The surface this nanobody covers on its target, a TusA-related sulfurtransferase from Eubacteriales, is a β-strand and the helix beside it. The strand offers backbone groups for hydrogen bonding, while the helix presents a phenylalanine flanked by acidic side chains. Every structure and binding effect described here is computed, and none has been measured.

The target sequence: MIQRRMTLDHPIGLHDVRKVVERIKNIGEGEELVIQMSSQDSFRAEGIFSVLDKKDYQWTAKGGHDGNDYYIVARKR

The starting nanobody: QVQLVESGGGLVQPGGSLRLSCAASGFISGIATIAWFRQAPGKEREGVSWLPTIIGKTTYVDSVKDRFTISRHNANNTVYLQMNMLKPEDTAIYYCAASKEMTNSPNDSLYHYWGQGTQVTVSS

Here is the predicted structure of the unmutated complex.
Amino acid sequence: MIQRRMTLDHPIGLHDVRKVVERIKNIGEGEELVIQMSSQDSFRAEGIFSVLDKKDYQWTAKGGHDGNDYYIVARKR
Amino acid sequence: QVQLVESGGGLVQPGGSLRLSCAASGFISGIATIAWFRQAPGKEREGVSWLPTIIGKTTYVDSVKDRFTISRHNANNTVYLQMNMLKPEDTAIYYCAASKEMTNSPNDSLYHYWGQGTQVTVSS
């Protein structure tokens, strides 16, 4: 499994959802996209989940060990 | 610990409907996703539908979209799977599963709490 990473700067907004849309076009079979953001933005992540759902990506969201970071790991379904 | 108990399975004709129930008890405050899986004879277990408990929308695999609806009844910690327009290929053991992570992934290793399953048979 090959991981590709991107980081979204706090605070996340609609522009960041568009960045995710652009980036996931390049995630193929056997690859994962790891989207890192501030834990303060976790409640703003609905747009990202919605885009991943619409594009038929499976995803899992995780908090970081120290509570500062939030991660969404996505791969093509 | 979390206990999940499924019910509502049975025999139904093609085109029929069933409603499955998943009653949850125990330490449910830490559960971020409840999902339904199914396993047909000779096949791998597959994800069917996902219900986030915090934020997000319900999701479904394409093969059941517009026929199955996952929902919950807040007062009794029960999640339902309403299955309409049933087809012979829906025949399987259906499992309720829970994850501490928010996910729509079909990877069953993400789900550490599982019910015992309920049989759904769609046959003339």

Residues are numbered sequentially along each chain, without an antibody numbering scheme. At the start, the binder's CDR3 loop runs along the target strand from Gln58 to Lys62, and CDR2 rests against the helix. Each step makes one or two changes to the template, meaning the best design so far, and is compared with it.

How does changing the binder's Glu101 to Tyr and Met102 to Leu rank against the template? Above it, in predicted binding. Both positions are in CDR3. Tyr101 lies against the target's Thr60 and Lys62, as the glutamate did. Leu102 keeps methionine's contact with target Phe49 and Trp59 and its backbone hydrogen bond to Ala61. With the partners unchanged, the gain may come from a snugger fit, though neither change can be credited alone. Both enter the template.

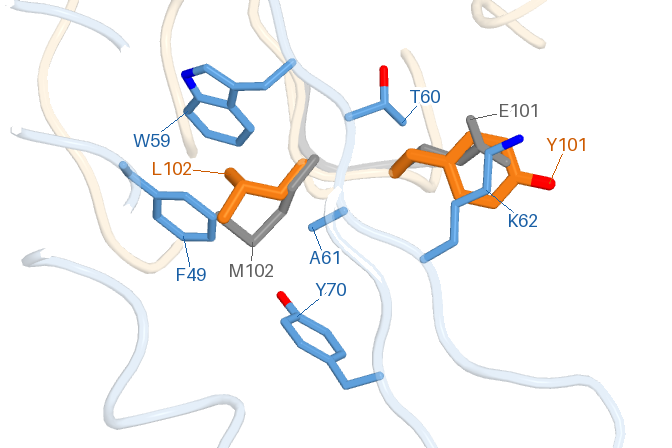
Glu101 to Tyr and Met102 to Leu near target Phe49, Trp59, Thr60 and Lys62, with old side chains gray, new ones orange and target residues blue. Dashes in these pictures mark polar contacts in a single prediction; the description keeps to bonds found in a majority of the models.

Should changing Thr103 to Ser and Asn104 to Asp in CDR3 be avoided? Yes, predicted binding drops sharply, and no reliable pose emerges. In the template, Thr103 hydrogen bonds to target Thr60 and the Trp59 backbone. Asn104 bonds to target Asp53 and the backbone of Tyr57 and Trp59. Aspartate cannot donate hydrogen bonds as the amide does and would put a negative charge beside Asp53, while serine gives up a methyl group. Either could hurt, and the template stays.

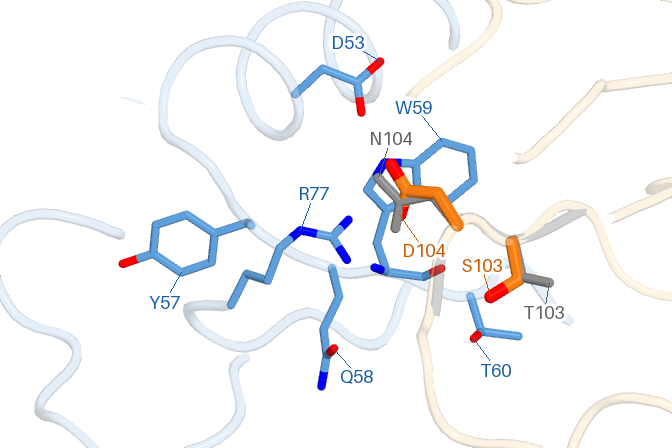
Thr103 to Ser and Asn104 to Asp, overlaid on the earlier pose near target Asp53, Trp59 and Thr60.

Does changing Ile55 to Phe in CDR2 enhance affinity, reduce it or leave it alone? It reduces predicted affinity. The new ring leans on target Phe49 just as isoleucine did, and the binder's Ser105 even gains a hydrogen bond to target Gln58. These contacts don't explain the loss. Ile55 stays.

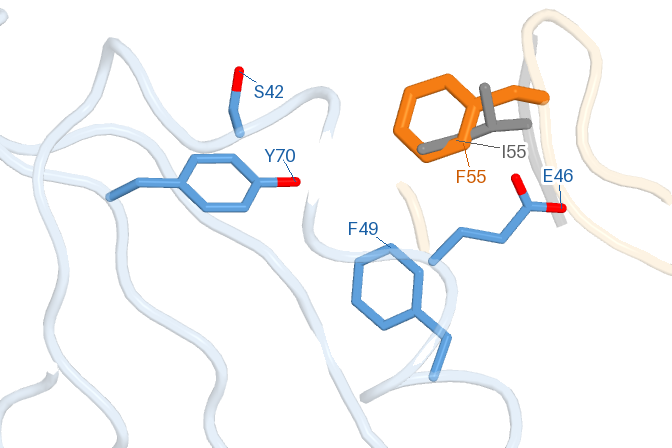
Ile55 to Phe beside target Glu46 and Phe49.

Should we expect changing Tyr101 to Phe and Leu102 to Ile to leave binding intact? No, predicted binding is much worse, and the complex cannot be modelled with confidence. These CDR3 changes look mild, but isoleucine branches right next to the backbone, which might spoil the fit against target Phe49 and Trp59. The loss of tyrosine's hydroxyl near target Lys62 could also contribute. Neither is kept.

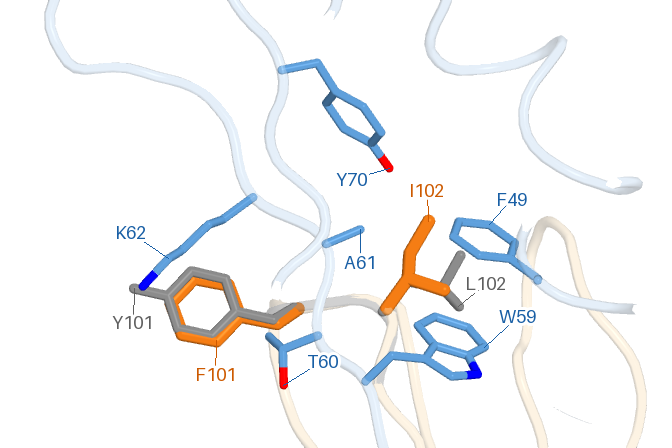
Tyr101 to Phe and Leu102 to Ile near target Phe49, Trp59, Thr60 and Lys62.

Where does changing Leu102 to Gly and Leu110 to Ile, both in CDR3, place the design? Far below the template in predicted binding. Gly102 keeps the backbone bond to target Ala61 but has no side chain to cover Phe49 and Trp59, and Ile110 only grazes target Thr60, where leucine sat firmly. The binder's Asn104 loses its bond to target Tyr57, although Ser105 gains one to Gln58. Uncovering the aromatic patch is probably a major cost, and both leucines stay.

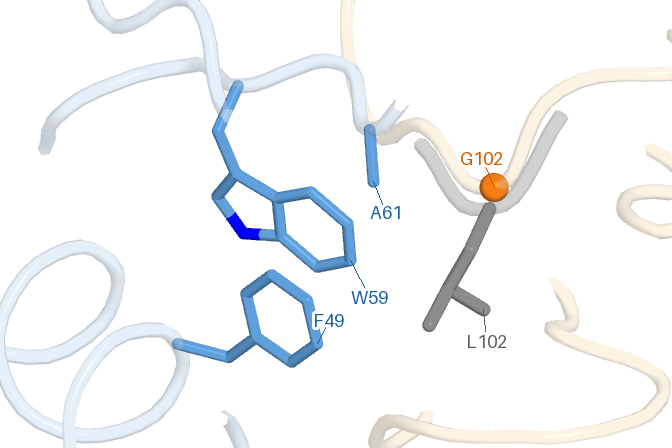
Leu102 to Gly beside target Phe49, Trp59 and Ala61.

Is changing Thr59 to Arg in CDR2 and Asn104 to Phe in CDR3 something to avoid? Yes, predicted binding falls steeply, with no dependable pose. The binder's Thr59 only brushes target Asp53, and an arginine might in principle pair with that acid. Phenylalanine, however, is bulky and can make none of Asn104's side-chain hydrogen bonds, so it is the likelier culprit. The template is unchanged.

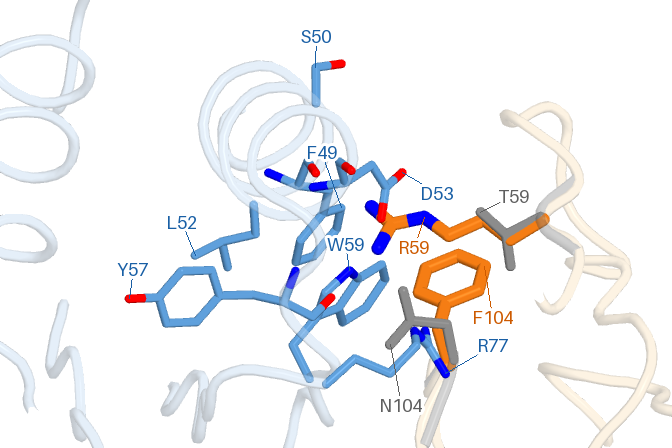
Thr59 to Arg and Asn104 to Phe, overlaid on the earlier pose near target Asp53, Tyr57 and Trp59.

How should we classify changing Thr103 to Tyr in CDR3? As strongly affinity-reducing in the prediction, which finds no convincing pose. Threonine holds its hydroxyl close to the backbone, within reach of target Trp59 and Thr60. Tyrosine carries its hydroxyl at the far end of a ring, probably too distant for the same bonds. Thr103 stays.

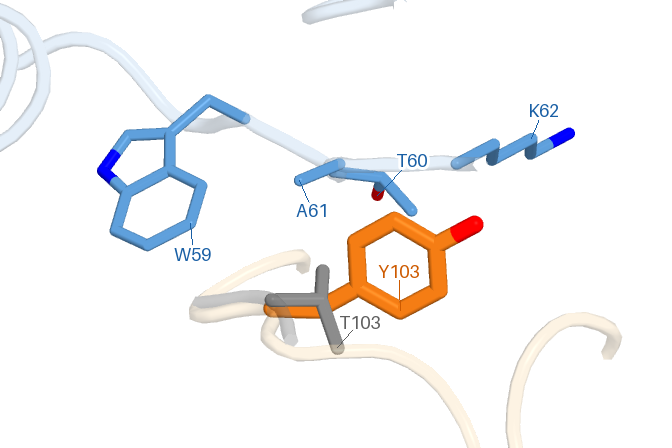
Thr103 to Tyr, overlaid on the earlier pose near target Trp59 and Thr60.

Will changing Lys57 to Ser in CDR2 and Leu102 to Arg in CDR3 alter binding? Yes, it is predicted to improve. Arg102 keeps the contact with target Phe49 and Trp59 and the backbone bond to Ala61, and adds a salt bridge to Glu46. Its long hydrocarbon stem can apparently do leucine's job while its charged tip reaches the helix. The binder's Ser57 skims target Glu46, where lysine had no lasting contact, and Ile55 comes away from Phe49. The salt bridge is a plausible, though not isolated, source of the gain. Both changes join the template.

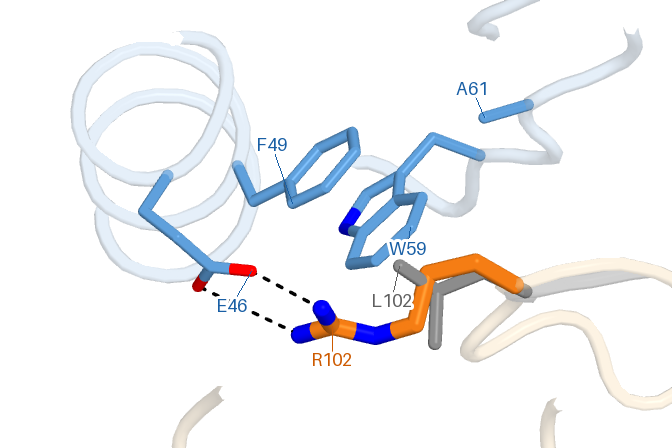
Leu102 to Arg among target Glu46, Phe49, Trp59 and Ala61.

How does changing both Tyr101 and Thr103 to Arg compare with the template? It ranks far lower in predicted binding and yields no trustworthy pose. The pair would replace CDR3's ring against target Lys62 and its short hydroxyl at Thr60 with long, positive side chains. Repulsion from Lys62 and lost hydrogen bonding are both plausible causes. Neither change is adopted.

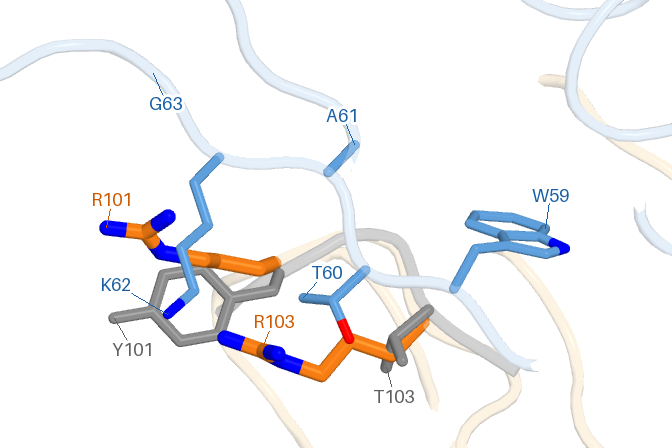
Tyr101 to Arg and Thr103 to Arg, overlaid on the earlier pose near target Thr60 and Lys62.

Should we steer clear of changing Asn104 to Thr in CDR3? Yes, binding is predicted to drop heavily, and the pose becomes uncertain. Threonine is small and polar too, but its hydroxyl seems unable to replace an amide that donates and accepts hydrogen bonds among target Asp53, Tyr57 and Trp59. Because this change comes alone, it shows that the position itself is sensitive. Asn104 stays.

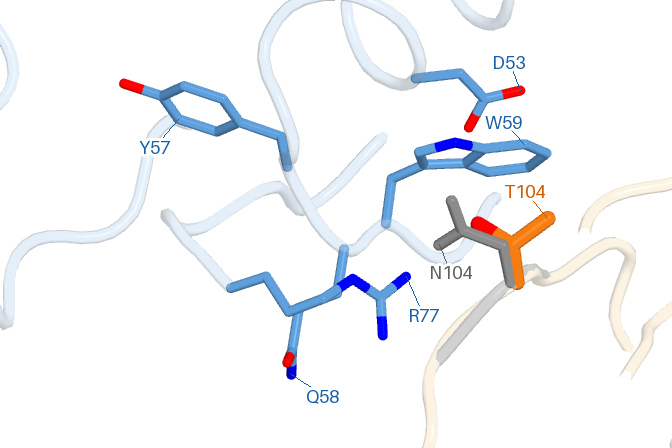
Asn104 to Thr, overlaid on the earlier pose near target Asp53, Tyr57 and Trp59.

Is changing Thr103 to Arg and Leu110 to Asp in CDR3 helpful, harmful or neutral? Very harmful to predicted affinity. Arg103 still touches and hydrogen bonds to target Thr60, but the bond to the Trp59 backbone is gone. Asp110 loses leucine's hold on Thr60. A new bond from the binder's Asn107 to target Gln58 evidently does not make up for this, and both changes are dropped.

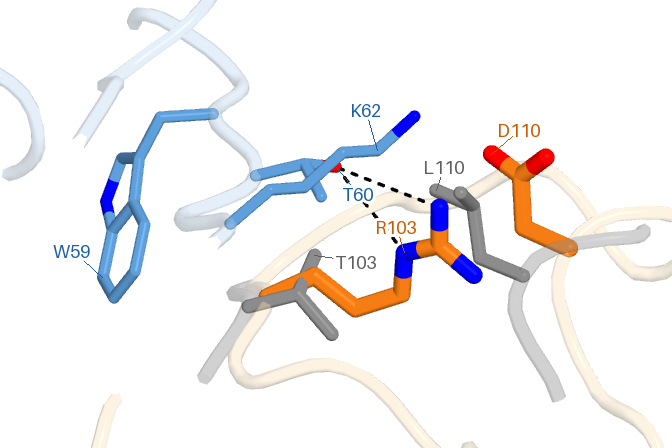
Thr103 to Arg and Leu110 to Asp near target Trp59, Thr60 and Lys62.

Does binding stay intact on changing both Ile55 and Gly56 to His? Yes, it is predicted to be about the same. In the template, these CDR2 residues only just reach target Glu46. His55 does likewise, and His56 makes no consistent contact, so there seems little to lose at this edge of the interface. With no gain, the template stays.

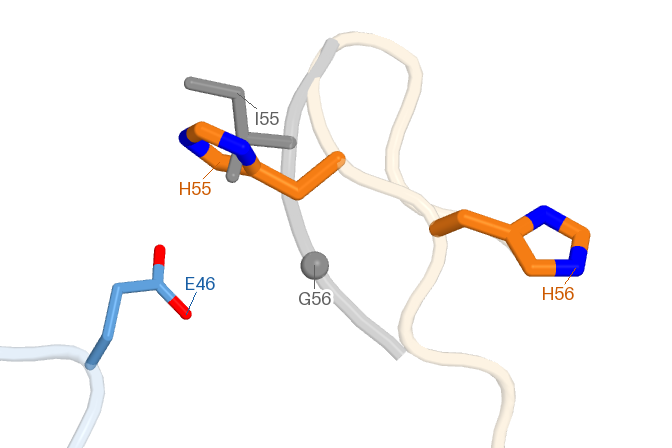
Ile55 to His and Gly56 to His near target Glu46, with the old binder overlaid on the new pose.

Where does changing Tyr101 to Asp and Leu110 to Val in CDR3 rank? About level with the template in predicted binding. Asp101 stays against target Thr60 and trades the ring's contact with Lys62 for a salt bridge, while the shorter Val110 scarcely reaches Thr60. The effects may offset each other, or both may be small. Neither is carried forward.

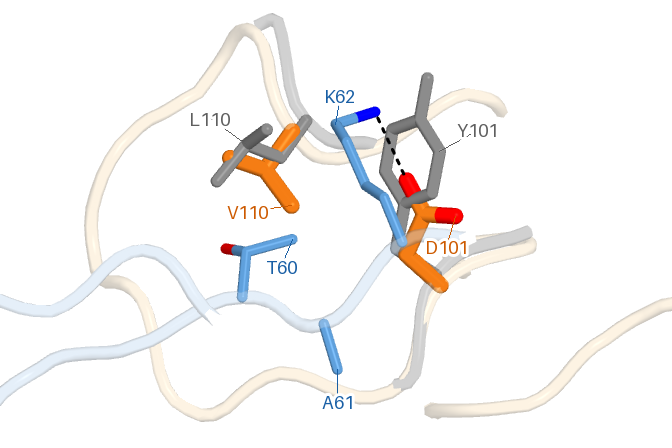
Tyr101 to Asp and Leu110 to Val near target Thr60 and Lys62.

Is it best to avoid changing Tyr101 to Glu and Thr103 to Tyr in CDR3? Yes, predicted binding is far weaker, and no pose can be trusted. Glu101 sat against target Thr60 and Lys62 in the starting design, whereas Tyr103 alone was very damaging in an earlier template. That points to the ring at 103, and the lost threonine bonds, as the main problem. The template stands.

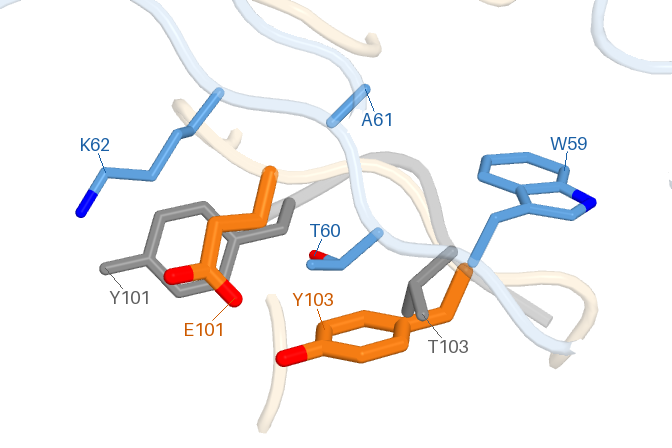
Tyr101 to Glu and Thr103 to Tyr near target Trp59, Thr60 and Lys62.

What does changing Tyr101 to Asp and Arg102 to Tyr in CDR3 do to affinity? It lowers it, by prediction. Asp101 again pairs with target Lys62. Tyr102 covers target Phe49 and Trp59 and keeps the Ala61 bond, and the binder's Ile55 returns to Phe49, but the salt bridge to Glu46 disappears. Since Asp101 was tolerated alongside Val110, losing the arginine is the likelier cause. Both changes are set aside.

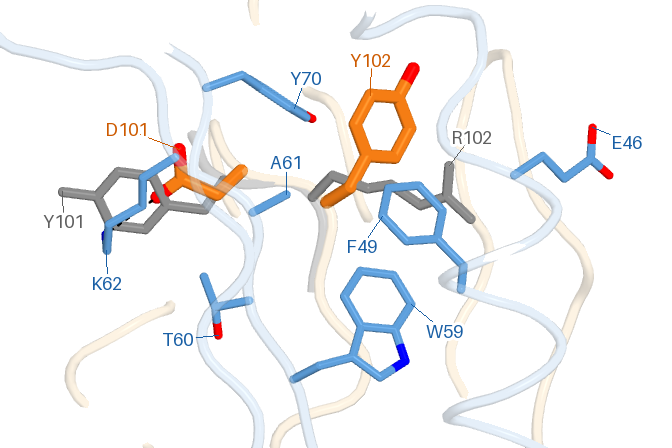
Tyr101 to Asp and Arg102 to Tyr near target Glu46, Phe49, Trp59 and Lys62.

Should we expect changing Gly56 to Ser in CDR2 and Arg102 to Pro in CDR3 to affect binding? Yes, very much for the worse in the prediction, with no credible pose. Proline lacks the backbone NH used in pairing with a strand, so it threatens the bond to target Ala61, and it cannot reach Glu46. Binder position 56 has already tolerated histidine, making serine the lesser suspect. Neither is kept.

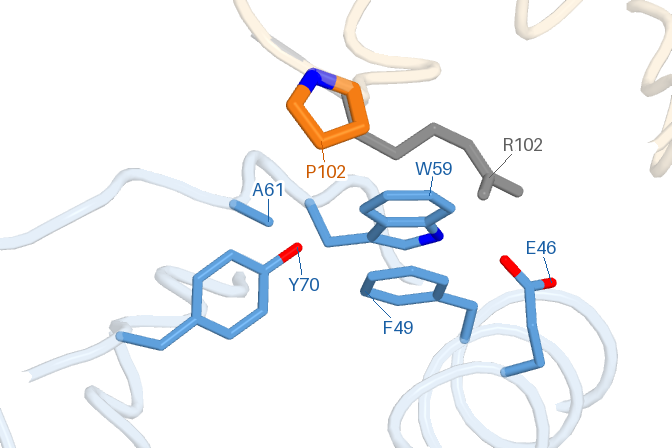
Arg102 to Pro, overlaid on the earlier pose near target Glu46, Phe49, Trp59 and Ala61.

How does changing Pro106 to Ser in CDR3 rank against the template? Above it, in predicted binding. Proline simply rested on target Gln58, whereas Ser106 hydrogen bonds to it through its backbone. The binder's neighbouring Ser105 now also lies against Gln58 and bonds to it. Removing the proline ring frees a backbone NH and may let the loop settle closer. Ser106 enters the template.

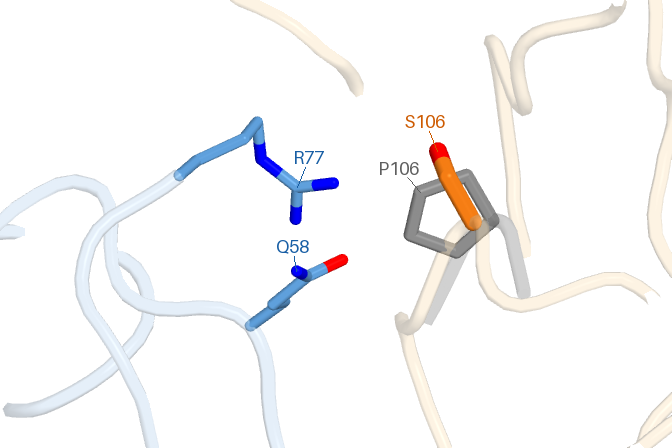
Pro106 to Ser near target Gln58 and Arg77.

Should changing Arg102 to Asp in CDR3 be avoided? Yes, predicted binding plunges and no secure pose is found. Aspartate would bring a like charge toward target Glu46, and it is short and polar where Phe49 and Trp59 seem to prefer hydrocarbon. Arg102 stays.

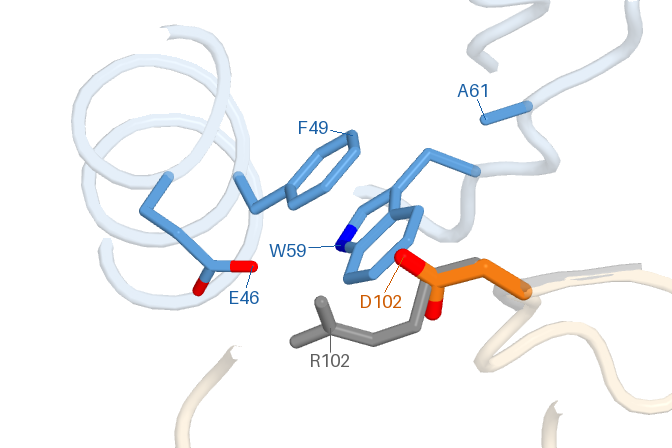
Arg102 to Asp, overlaid on the earlier pose near target Glu46, Phe49 and Trp59.

Does changing Trp50 to Asp and Ser57 to His in CDR2 raise affinity, lower it or neither? It lowers predicted affinity greatly. The binder's Trp50 lay against target Arg77, and Asp50 makes no stable contact despite its complementary charge. His57 finds target Ser50, but the binder's Thr59 leaves target Asp53 and Asn104 loses a bond to target Trp59. The binder's Asp62 also moves away from the like-charged target Asp56. Such scattered effects suggest the nanobody shifts, and neither change is kept.

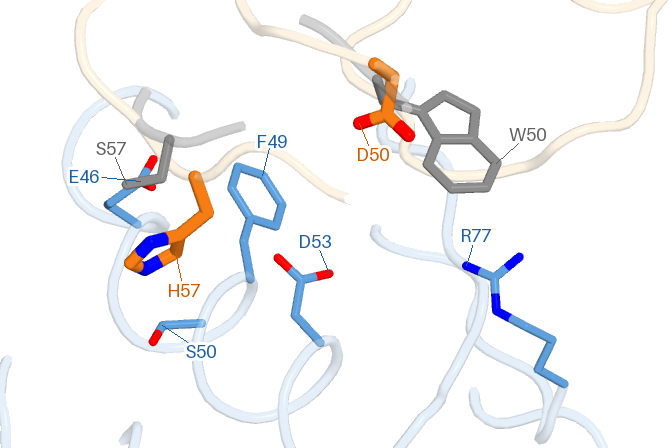
Trp50 to Asp and Ser57 to His near target Glu46, Ser50, Asp53 and Arg77.

The best design overall differs from the start by Lys57 to Ser, Glu101 to Tyr, Met102 to Arg and Pro106 to Ser. It is predicted to bind far better, and its interface is modelled with confidence.

Its sequence: QVQLVESGGGLVQPGGSLRLSCAASGFISGIATIAWFRQAPGKEREGVSWLPTIIGSTTYVDSVKDRFTISRHNANNTVYLQMNMLKPEDTAIYYCAASKYRTNSSNDSLYHYWGQGTQVTVSS

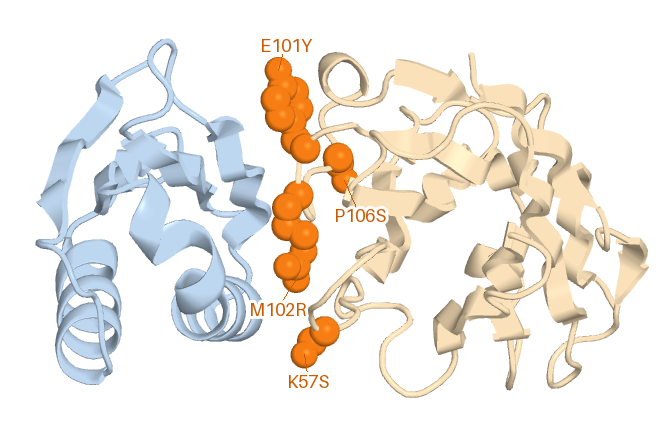
The final complex, with the target pale blue, the binder pale orange and side chains that differ from the start as orange spheres.

So what does this target want? The predictions favor a CDR3 that pairs with the target strand, with binder positions 102 to 104 carrying the interface. Position 102 does best with a long side chain that covers target Phe49 and Trp59, ideally arginine reaching Glu46, on a backbone free to bond with Ala61. Position 103 favors threonine and 104 asparagine, and every variant replacing either fares far worse.

Around that core, the predictions favor serine over proline at binder position 106, facing target Gln58. Position 101 accepts tyrosine or aspartate beside target Lys62, while a hydrophobic residue at 110 and tryptophan at 50 look worth keeping. Positions 55 and 56 are more forgiving, although phenylalanine at 55 costs predicted affinity. The main things to avoid are aspartate at 102 and bulk at 103 or 104, and probably also glycine, proline or isoleucine at 102, which were tried only in pairs.